The binder covered a largely helical face of SET and MYND domain containing 3 (SMYD3) from Laurasiatheria, where methionines, leucines and a phenylalanine lay beside several basic side chains. A computational model supplied all the structures and judged all the binding changes, so nothing here was measured.

Target sequence: MDADMLTGDEQVWKEVQESLKKIEELKAHWKWEQVLATCQTIISSNSERLPDINIYQLKVLDCAMDACINLGLLEEALFYGIRTMEPYRIFFPGSHPVRGVQVMKVGKLQLHQGMFPQAMKNLRLKNVMPTSEPPEGAQPGGPTARP

Starting 67-residue minibinder: PVSPEELEAMRSRLEAFKKEFAGNPEKEEWLDKIEKALNAGDAEEFKRLFFRFLDEFEEELKKQAQQ

The predicted pose of the binder on its target:
């Protein structure tokens, strides 16, 4: 039985793991264009062979988002950021602070681009605060009762 | 441009934050200023204040994530 976090072709994710060392070195020298190009090559090459829930694929998506932010490519940054949302929910369930940081980053990208409904959805207290209290269960006499 | 429905959703979100931070005067003051900017239709001031509020939250979460 394979580990759920290491799904996909072992040869492929081991190559990605090795590529992450190069990506870290490029980041240390602020070579953001090369970081992004390397990430893009990996992401497009692995689209059918390595799922986004593979931990090394997820780390590449994170690096691509960071590179895009530093290069001012906010639409592309959001594209990668949105792809990380479900894997982060799986790896850091509940109100884990690591997931909270990622959700805040994506929400801020959405706000920068005028996507208020999507941003407000991501910035719900249950996603960014360590409290998991349920929504209003009692009817407060208004239209806030929801299924 | 923000629709009336979106504006109401933003107000509801701000109200939820105000309840969560009840008893924290610094956070309450920030949220009150954000709400006033929203009511005045001052989109630039709303964005500036709201982003600063969120930036402080992110830093607090980063500290928790390091532990």

The binder met this face mainly through its first and third helices, and the starting sequence served as the initial working design. Below, residues numbered 97 or higher are the target's, and the rest are the binder's.

## Mutant 1: positions 6, 47 and 51

With arginine in place of both Glu6 and Lys47, and methionine in place of Phe51, predicted affinity held steady. Arg6 kept the contact with target Pro117 and added Phe116, while Arg47 kept Phe116 and added Leu111. Met51 touched Lys108, Leu111 and His112 just as the phenylalanine had, suggesting that a flexible hydrophobic chain could stand in for the ring. The swaps were not kept.

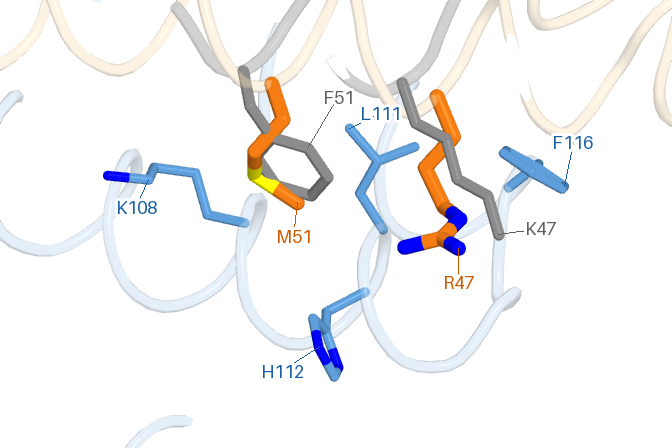
Methionine at 51 and arginine at 47 near target Lys108, Leu111, His112 and Phe116, with old side chains gray, new ones orange and target residues blue. Each close-up shows one of several predicted models, with close polar atoms joined by dashes; only those that persist from model to model count as bonds in the text.

## Mutant 2: positions 13 and 47

The binder with glutamine in place of Arg13 and alanine in place of Lys47 was expected to bind less avidly than the working design. Arg13 had lain against target Met120 and Arg124, and Lys47 against Phe116. Shortening both may have cost packing, but the mutant could not be placed reliably.

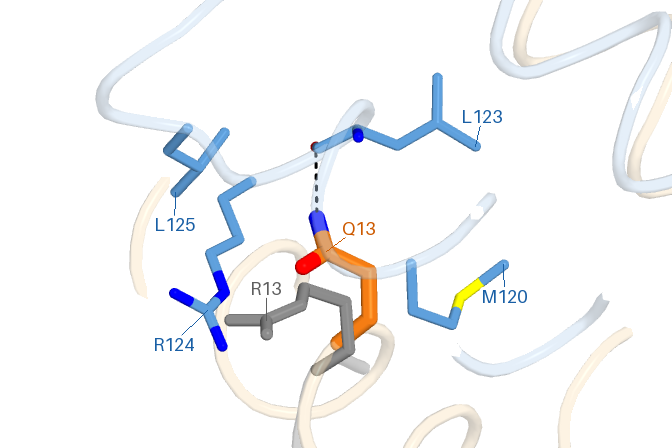
Glutamine in place of Arg13, near target Met120 and Arg124.

## Mutant 3: positions 13 and 58

Carrying isoleucine in place of Arg13 and tyrosine in place of Glu58, this variant performed far worse in the model and had no dependable pose. Glu58, on the third helix, had touched target Met104 and formed a salt bridge with Lys108. Tyrosine lacks the charge for that pairing, although the swap at 13 may also have mattered.

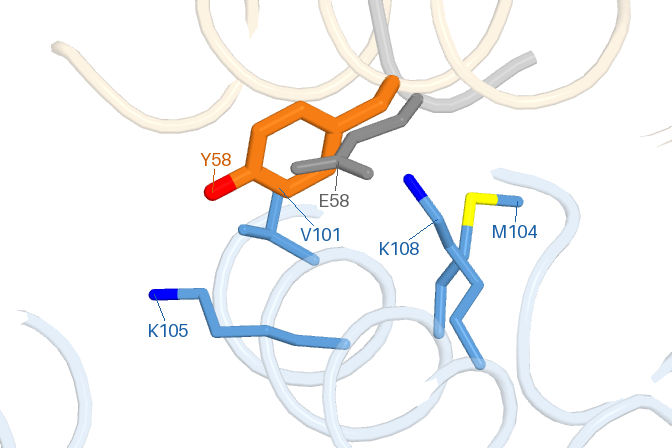
Tyrosine in place of Glu58, near target Met104 and Lys108.

## Mutant 4: positions 17 and 58

Under tyrosine in place of Phe17 and phenylalanine in place of Glu58, computed affinity fell sharply. Phe17 had rested on target Leu125, and tyrosine preserved its ring, whereas the other swap removed an acidic partner of Lys108. That made position 58 the likelier cause, though the new contacts were too uncertain to read.

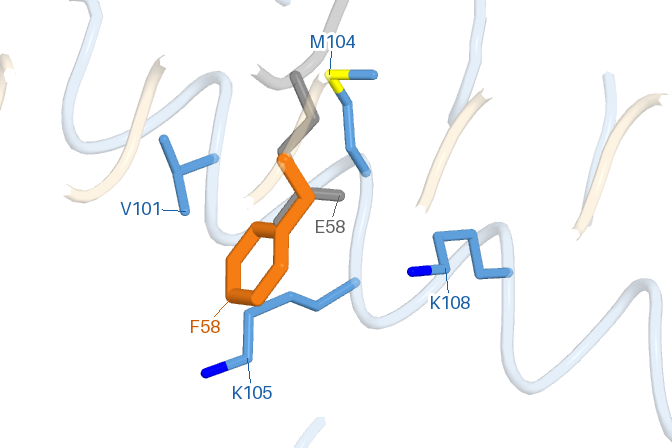
Phenylalanine in place of Glu58, near target Met104 and Lys108.

## Mutant 5: positions 16 and 55

With asparagine in place of Ala16 and tyrosine in place of Asp55, the binder was predicted to hold the target less avidly. Ala16 had only grazed target Leu125, while Asp55 had made the other salt bridge to Lys108. No trustworthy pose emerged, but losing that charge and introducing helix-unfriendly asparagine were both plausible costs.

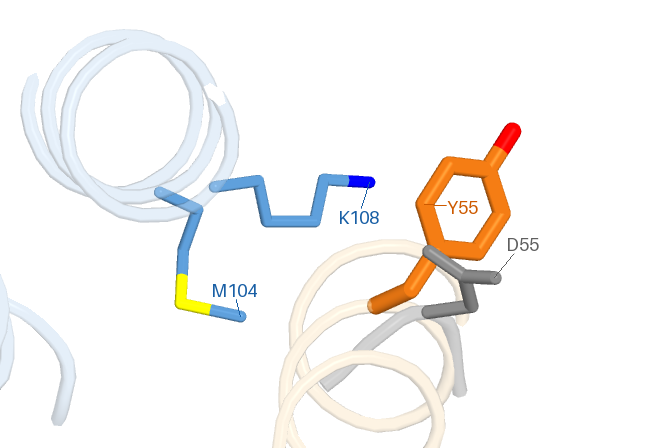
Tyrosine in place of Asp55, overlaid on the earlier pose near target Met104 and Lys108.

## Mutant 6: positions 13 and 65

The variant with isoleucine in place of Arg13 and aspartate in place of Ala65 fared worse in the prediction. Besides giving up the arginine's reach along target Met120 and Arg124, it put a charge where alanine had touched nonpolar Pro97 and Val98. That was probably a poor match, though the binder's position remained unresolved.

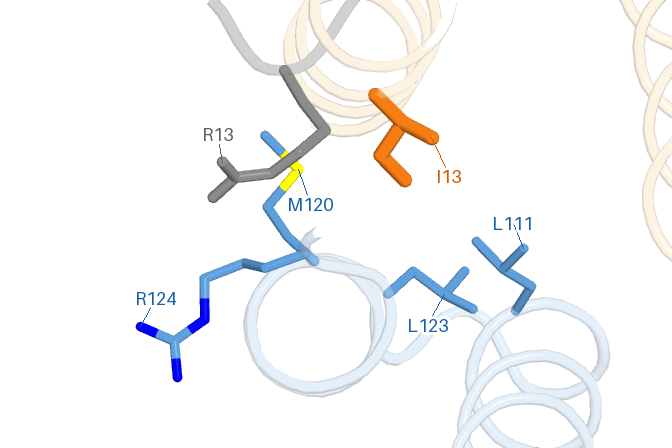
Isoleucine in place of Arg13, near target Met120, Leu123 and Arg124.

## Mutant 7: positions 20, 54 and 61

Given lysine in place of Glu20, valine in place of Leu54 and isoleucine in place of Leu61, modelled affinity dropped steeply. Glu20 had touched target Met129, Leu61 had covered Gly100, and Leu54 had sat among Met104, Lys108 and Leu123. Valine may have underfilled that hollow, and beta-branched residues suit helices less well than leucine. No convincing complex was found to check either idea.

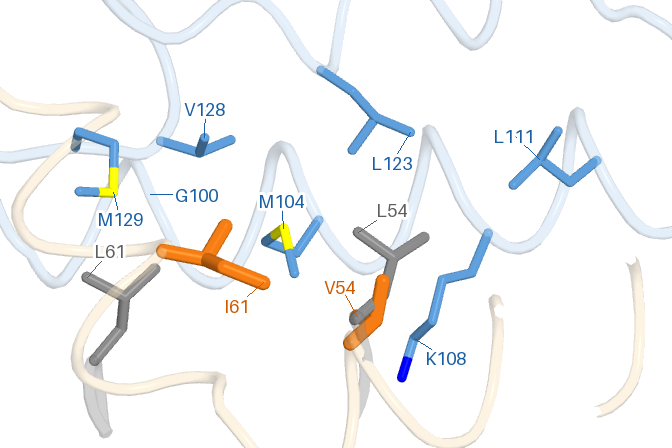
Valine at 54 and isoleucine at 61, overlaid on the earlier pose near target Gly100, Met104, Lys108 and Leu123.

## Mutant 8: positions 54 and 57

The binder with glycine in place of Leu54 and tryptophan in place of Phe57 was expected to bind less tightly, and its placement was uncertain. Glycine removed the side chain between target Met104 and Leu123 and probably loosened the third helix. The effect of enlarging the ring that had touched Met129 could not be separated out.

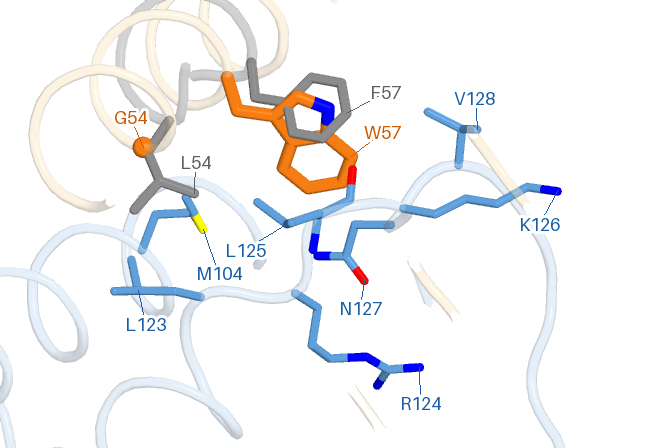
Tryptophan at 57 and glycine at 54, near target Met104, Leu123 and Val128.

## Mutant 9: positions 6, 54 and 58

With glutamine in place of Glu6, methionine in place of Leu54 and phenylalanine in place of Glu58, the variant did far worse computationally and yielded no reliable pose. The swaps beside target Pro117 and in the Met104 hollow were fairly conservative. Suspicion again fell on the lost salt bridge from position 58 to Lys108.

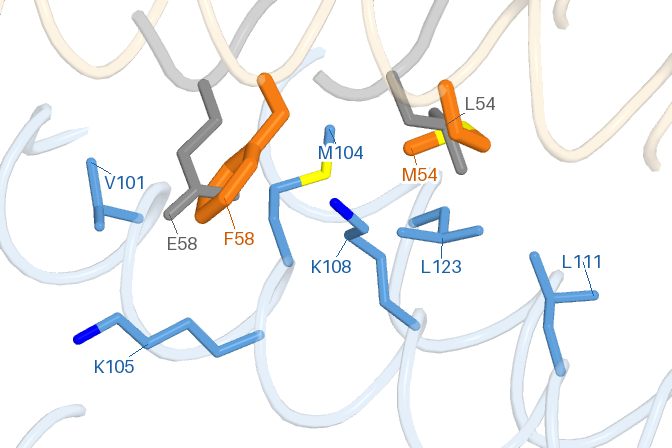
Phenylalanine at 58 and methionine at 54, near target Met104, Lys108 and Leu123.

## Mutant 10: positions 13, 47 and 54

Under lysine in place of Arg13, arginine in place of Lys47 and glutamate in place of Leu54, predicted affinity went down heavily. The first two swaps preserved charge, and Arg47 had been tolerated in mutant 1. The pose was unclear, but a carboxylate between target Met104 and Leu123 seemed the likeliest problem, even with Lys108 nearby.

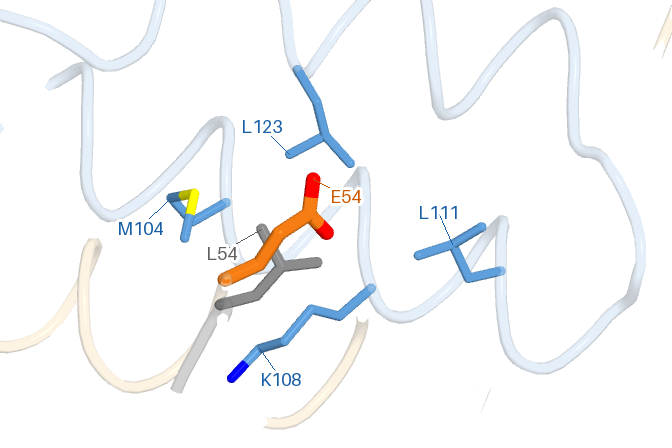
Glutamate in place of Leu54, overlaid on the earlier pose near target Met104, Lys108 and Leu123.

## Mutant 11: positions 20 and 46

The binder with arginine in place of Glu20 and leucine in place of Phe46 was predicted to bind far less avidly and could not be positioned with confidence. Glu20 had touched target Met129, and Phe46 had made no consistent target contact, so the old contacts explained little. Reversing a charge beside this basic face, or disturbing the binder's own packing, may have contributed.

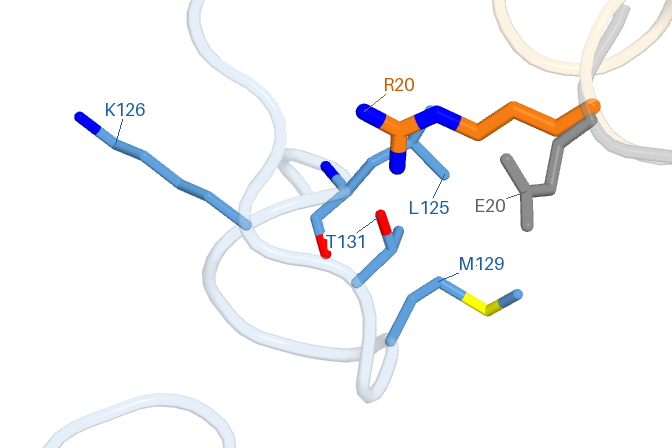
Arginine in place of Glu20, overlaid on the earlier pose near target Lys126 and Met129.

## Mutant 12: positions 46, 57 and 58

Combining valine in place of Phe46, histidine in place of Phe57 and aspartate in place of Glu58 gave far worse modelled binding, with no credible pose. Histidine offered target Met129 a more polar ring, and valine removed bulk from the third helix. Aspartate kept the charge but may have been too short to engage Lys108 properly.

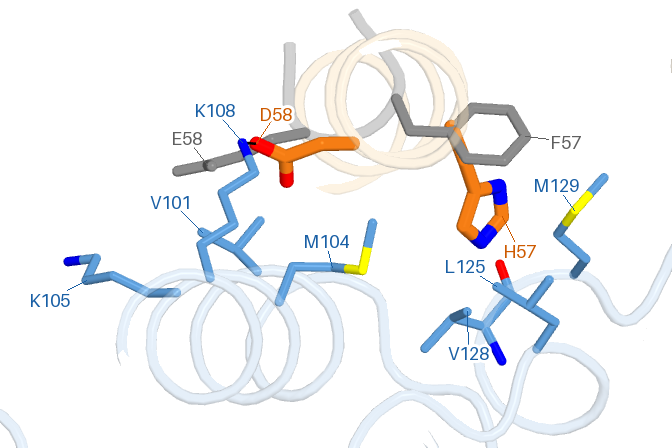
Aspartate at 58 and histidine at 57, near target Met104, Lys108 and Met129.

## Mutant 13: positions 17 and 66

With tryptophan in place of Phe17 and glycine in place of Gln66, predicted affinity rose sharply. Where phenylalanine had touched only target Leu125, tryptophan also reached Met120 and Leu123, and it hydrogen-bonded to the Leu123 backbone. Phe21 picked up Leu125, Phe46 reached Phe116 and Met10 added Pro117, while Glu20 left Met129.

Position 66, in the terminal loop, had no lasting target contact either way. The larger ring with its donor NH was therefore the probable source of the gain, though it was not tested alone. This became the working design.

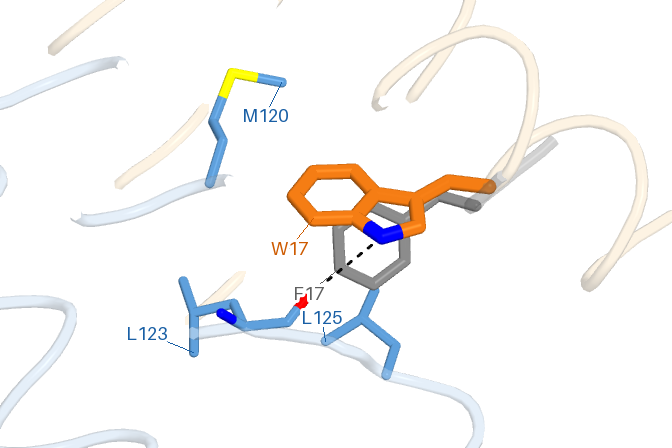
Tryptophan in place of Phe17 beside target Met120, Leu123 and Leu125, with the old binder overlaid on the new pose.

## Mutant 14: positions 2, 10 and 17

The binder with leucine in place of Val2, alanine in place of Met10 and tyrosine in place of Trp17 was expected to bind far more avidly still. Tyr17 kept Leu125 and the hydrogen bond to the Leu123 backbone while covering less of the target. Leu2, in the opening loop, settled on Phe116, which valine had only brushed. Ala10 retained Phe116 but gave up Pro117 and Met120.

The pose shifted, perhaps because the smaller side chains let the first helix reseat. Ala9 met Met120, Arg13 hydrogen-bonded to the Met120 backbone, and Glu6 moved from Pro117 to Phe116. Meanwhile Phe21 left Leu125, and Lys47 lost a hydrogen bond to the His112 backbone. All three swaps were carried forward. Tyr17's presence here also supported blaming position 58 in mutant 4.

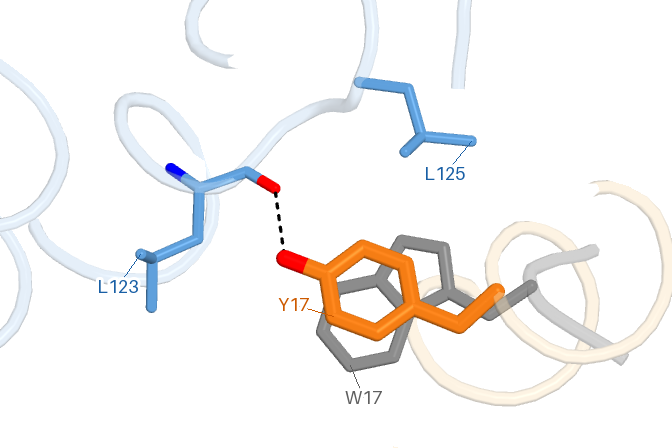
Tyrosine in place of Trp17 beside target Leu123 and Leu125, with the old binder overlaid on the new pose.

## Mutant 15: positions 13 and 61

The variant with isoleucine in place of Arg13 and valine in place of Leu61 was predicted to perform on par with the working design. Ile13 still touched target Met120 and Arg124, losing the backbone hydrogen bond and Leu123 contact but removing a like charge beside Arg124. Val61 traded Val128 for Pro97, Val101, Met104 and Pro130, while Leu54 lost Met104. Gains and losses may have cancelled, so Arg13 appeared dispensable in this setting. Neither swap was kept.

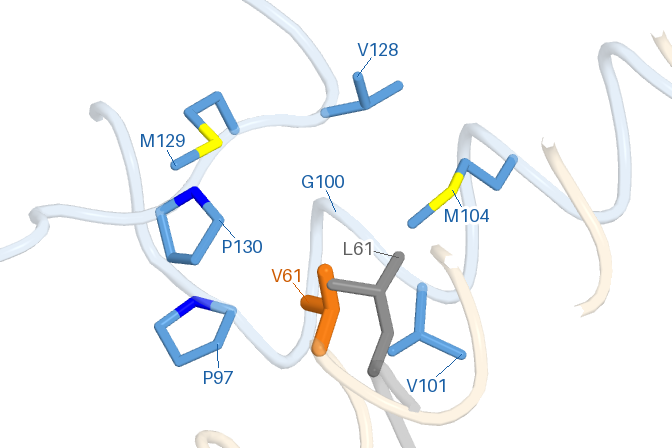
Valine in place of Leu61, near target Pro97, Val101, Met104, Val128 and Pro130.

## Mutant 16: positions 9 and 65

Under tyrosine in place of Ala9 and leucine in place of Ala65, computed affinity fell steeply. Tyr9 added target Pro117 to the Met120 contact, and Leu65 touched Pro97 and Val98 as alanine had. Phe50 and Leu61 also gained contacts, so lost packing did not explain the result. The extra bulk may have crowded places where the helices approached the target closely.

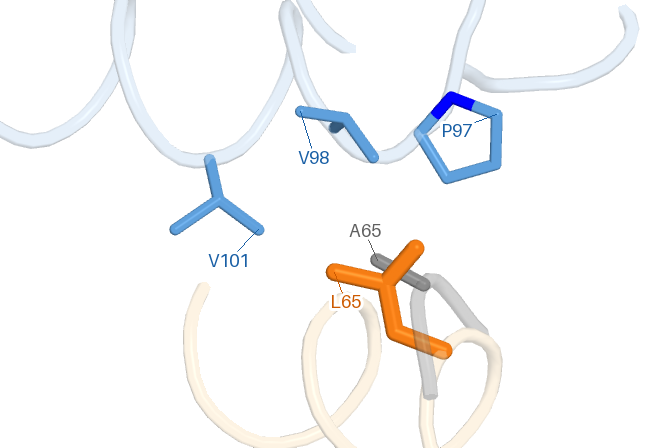
Leucine in place of Ala65, near target Pro97, Val98 and Val101.

## What the target wanted

Mutant 14 was the best design overall, with a confidently modelled interface and far stronger predicted binding than the start. It carried Leu2, Ala10, Tyr17 and Gly66.

Final sequence: PLSPEELEAARSRLEAYKKEFAGNPEKEEWLDKIEKALNAGDAEEFKRLFFRFLDEFEEELKKQAGQ

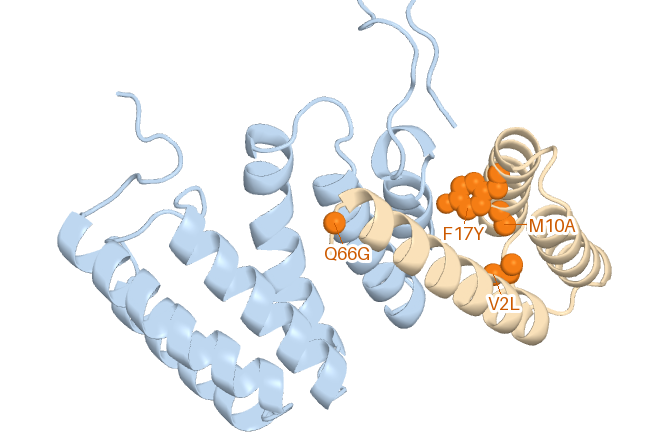
The final complex, with the target pale blue, the binder pale orange and side chains that differ from the start as orange spheres.

On the first helix, the predictions favored an aromatic at 17 able to rest on target Leu125 and donate a hydrogen bond to the Leu123 backbone. Tryptophan and tyrosine both did so, the latter alongside leucine at 2 and alanine at 10 against Phe116.

On the third helix, they favored leucine at 54 between target Met104 and Leu123, with hydrophobic residues at 50, 51 and 57 covering Leu111, His112, Val128 and Met129. Asp55 and Glu58 supplied the negative charge paired with Lys108. Positions 13, 47, 51 and 61 showed some latitude, depending on the accompanying swaps.

Although every swap came in combination, the predictions argued against replacing those two acids, shrinking or charging position 54, making 20 basic, removing the ring at 46, or exchanging the alanines at 9 and 65 for larger side chains.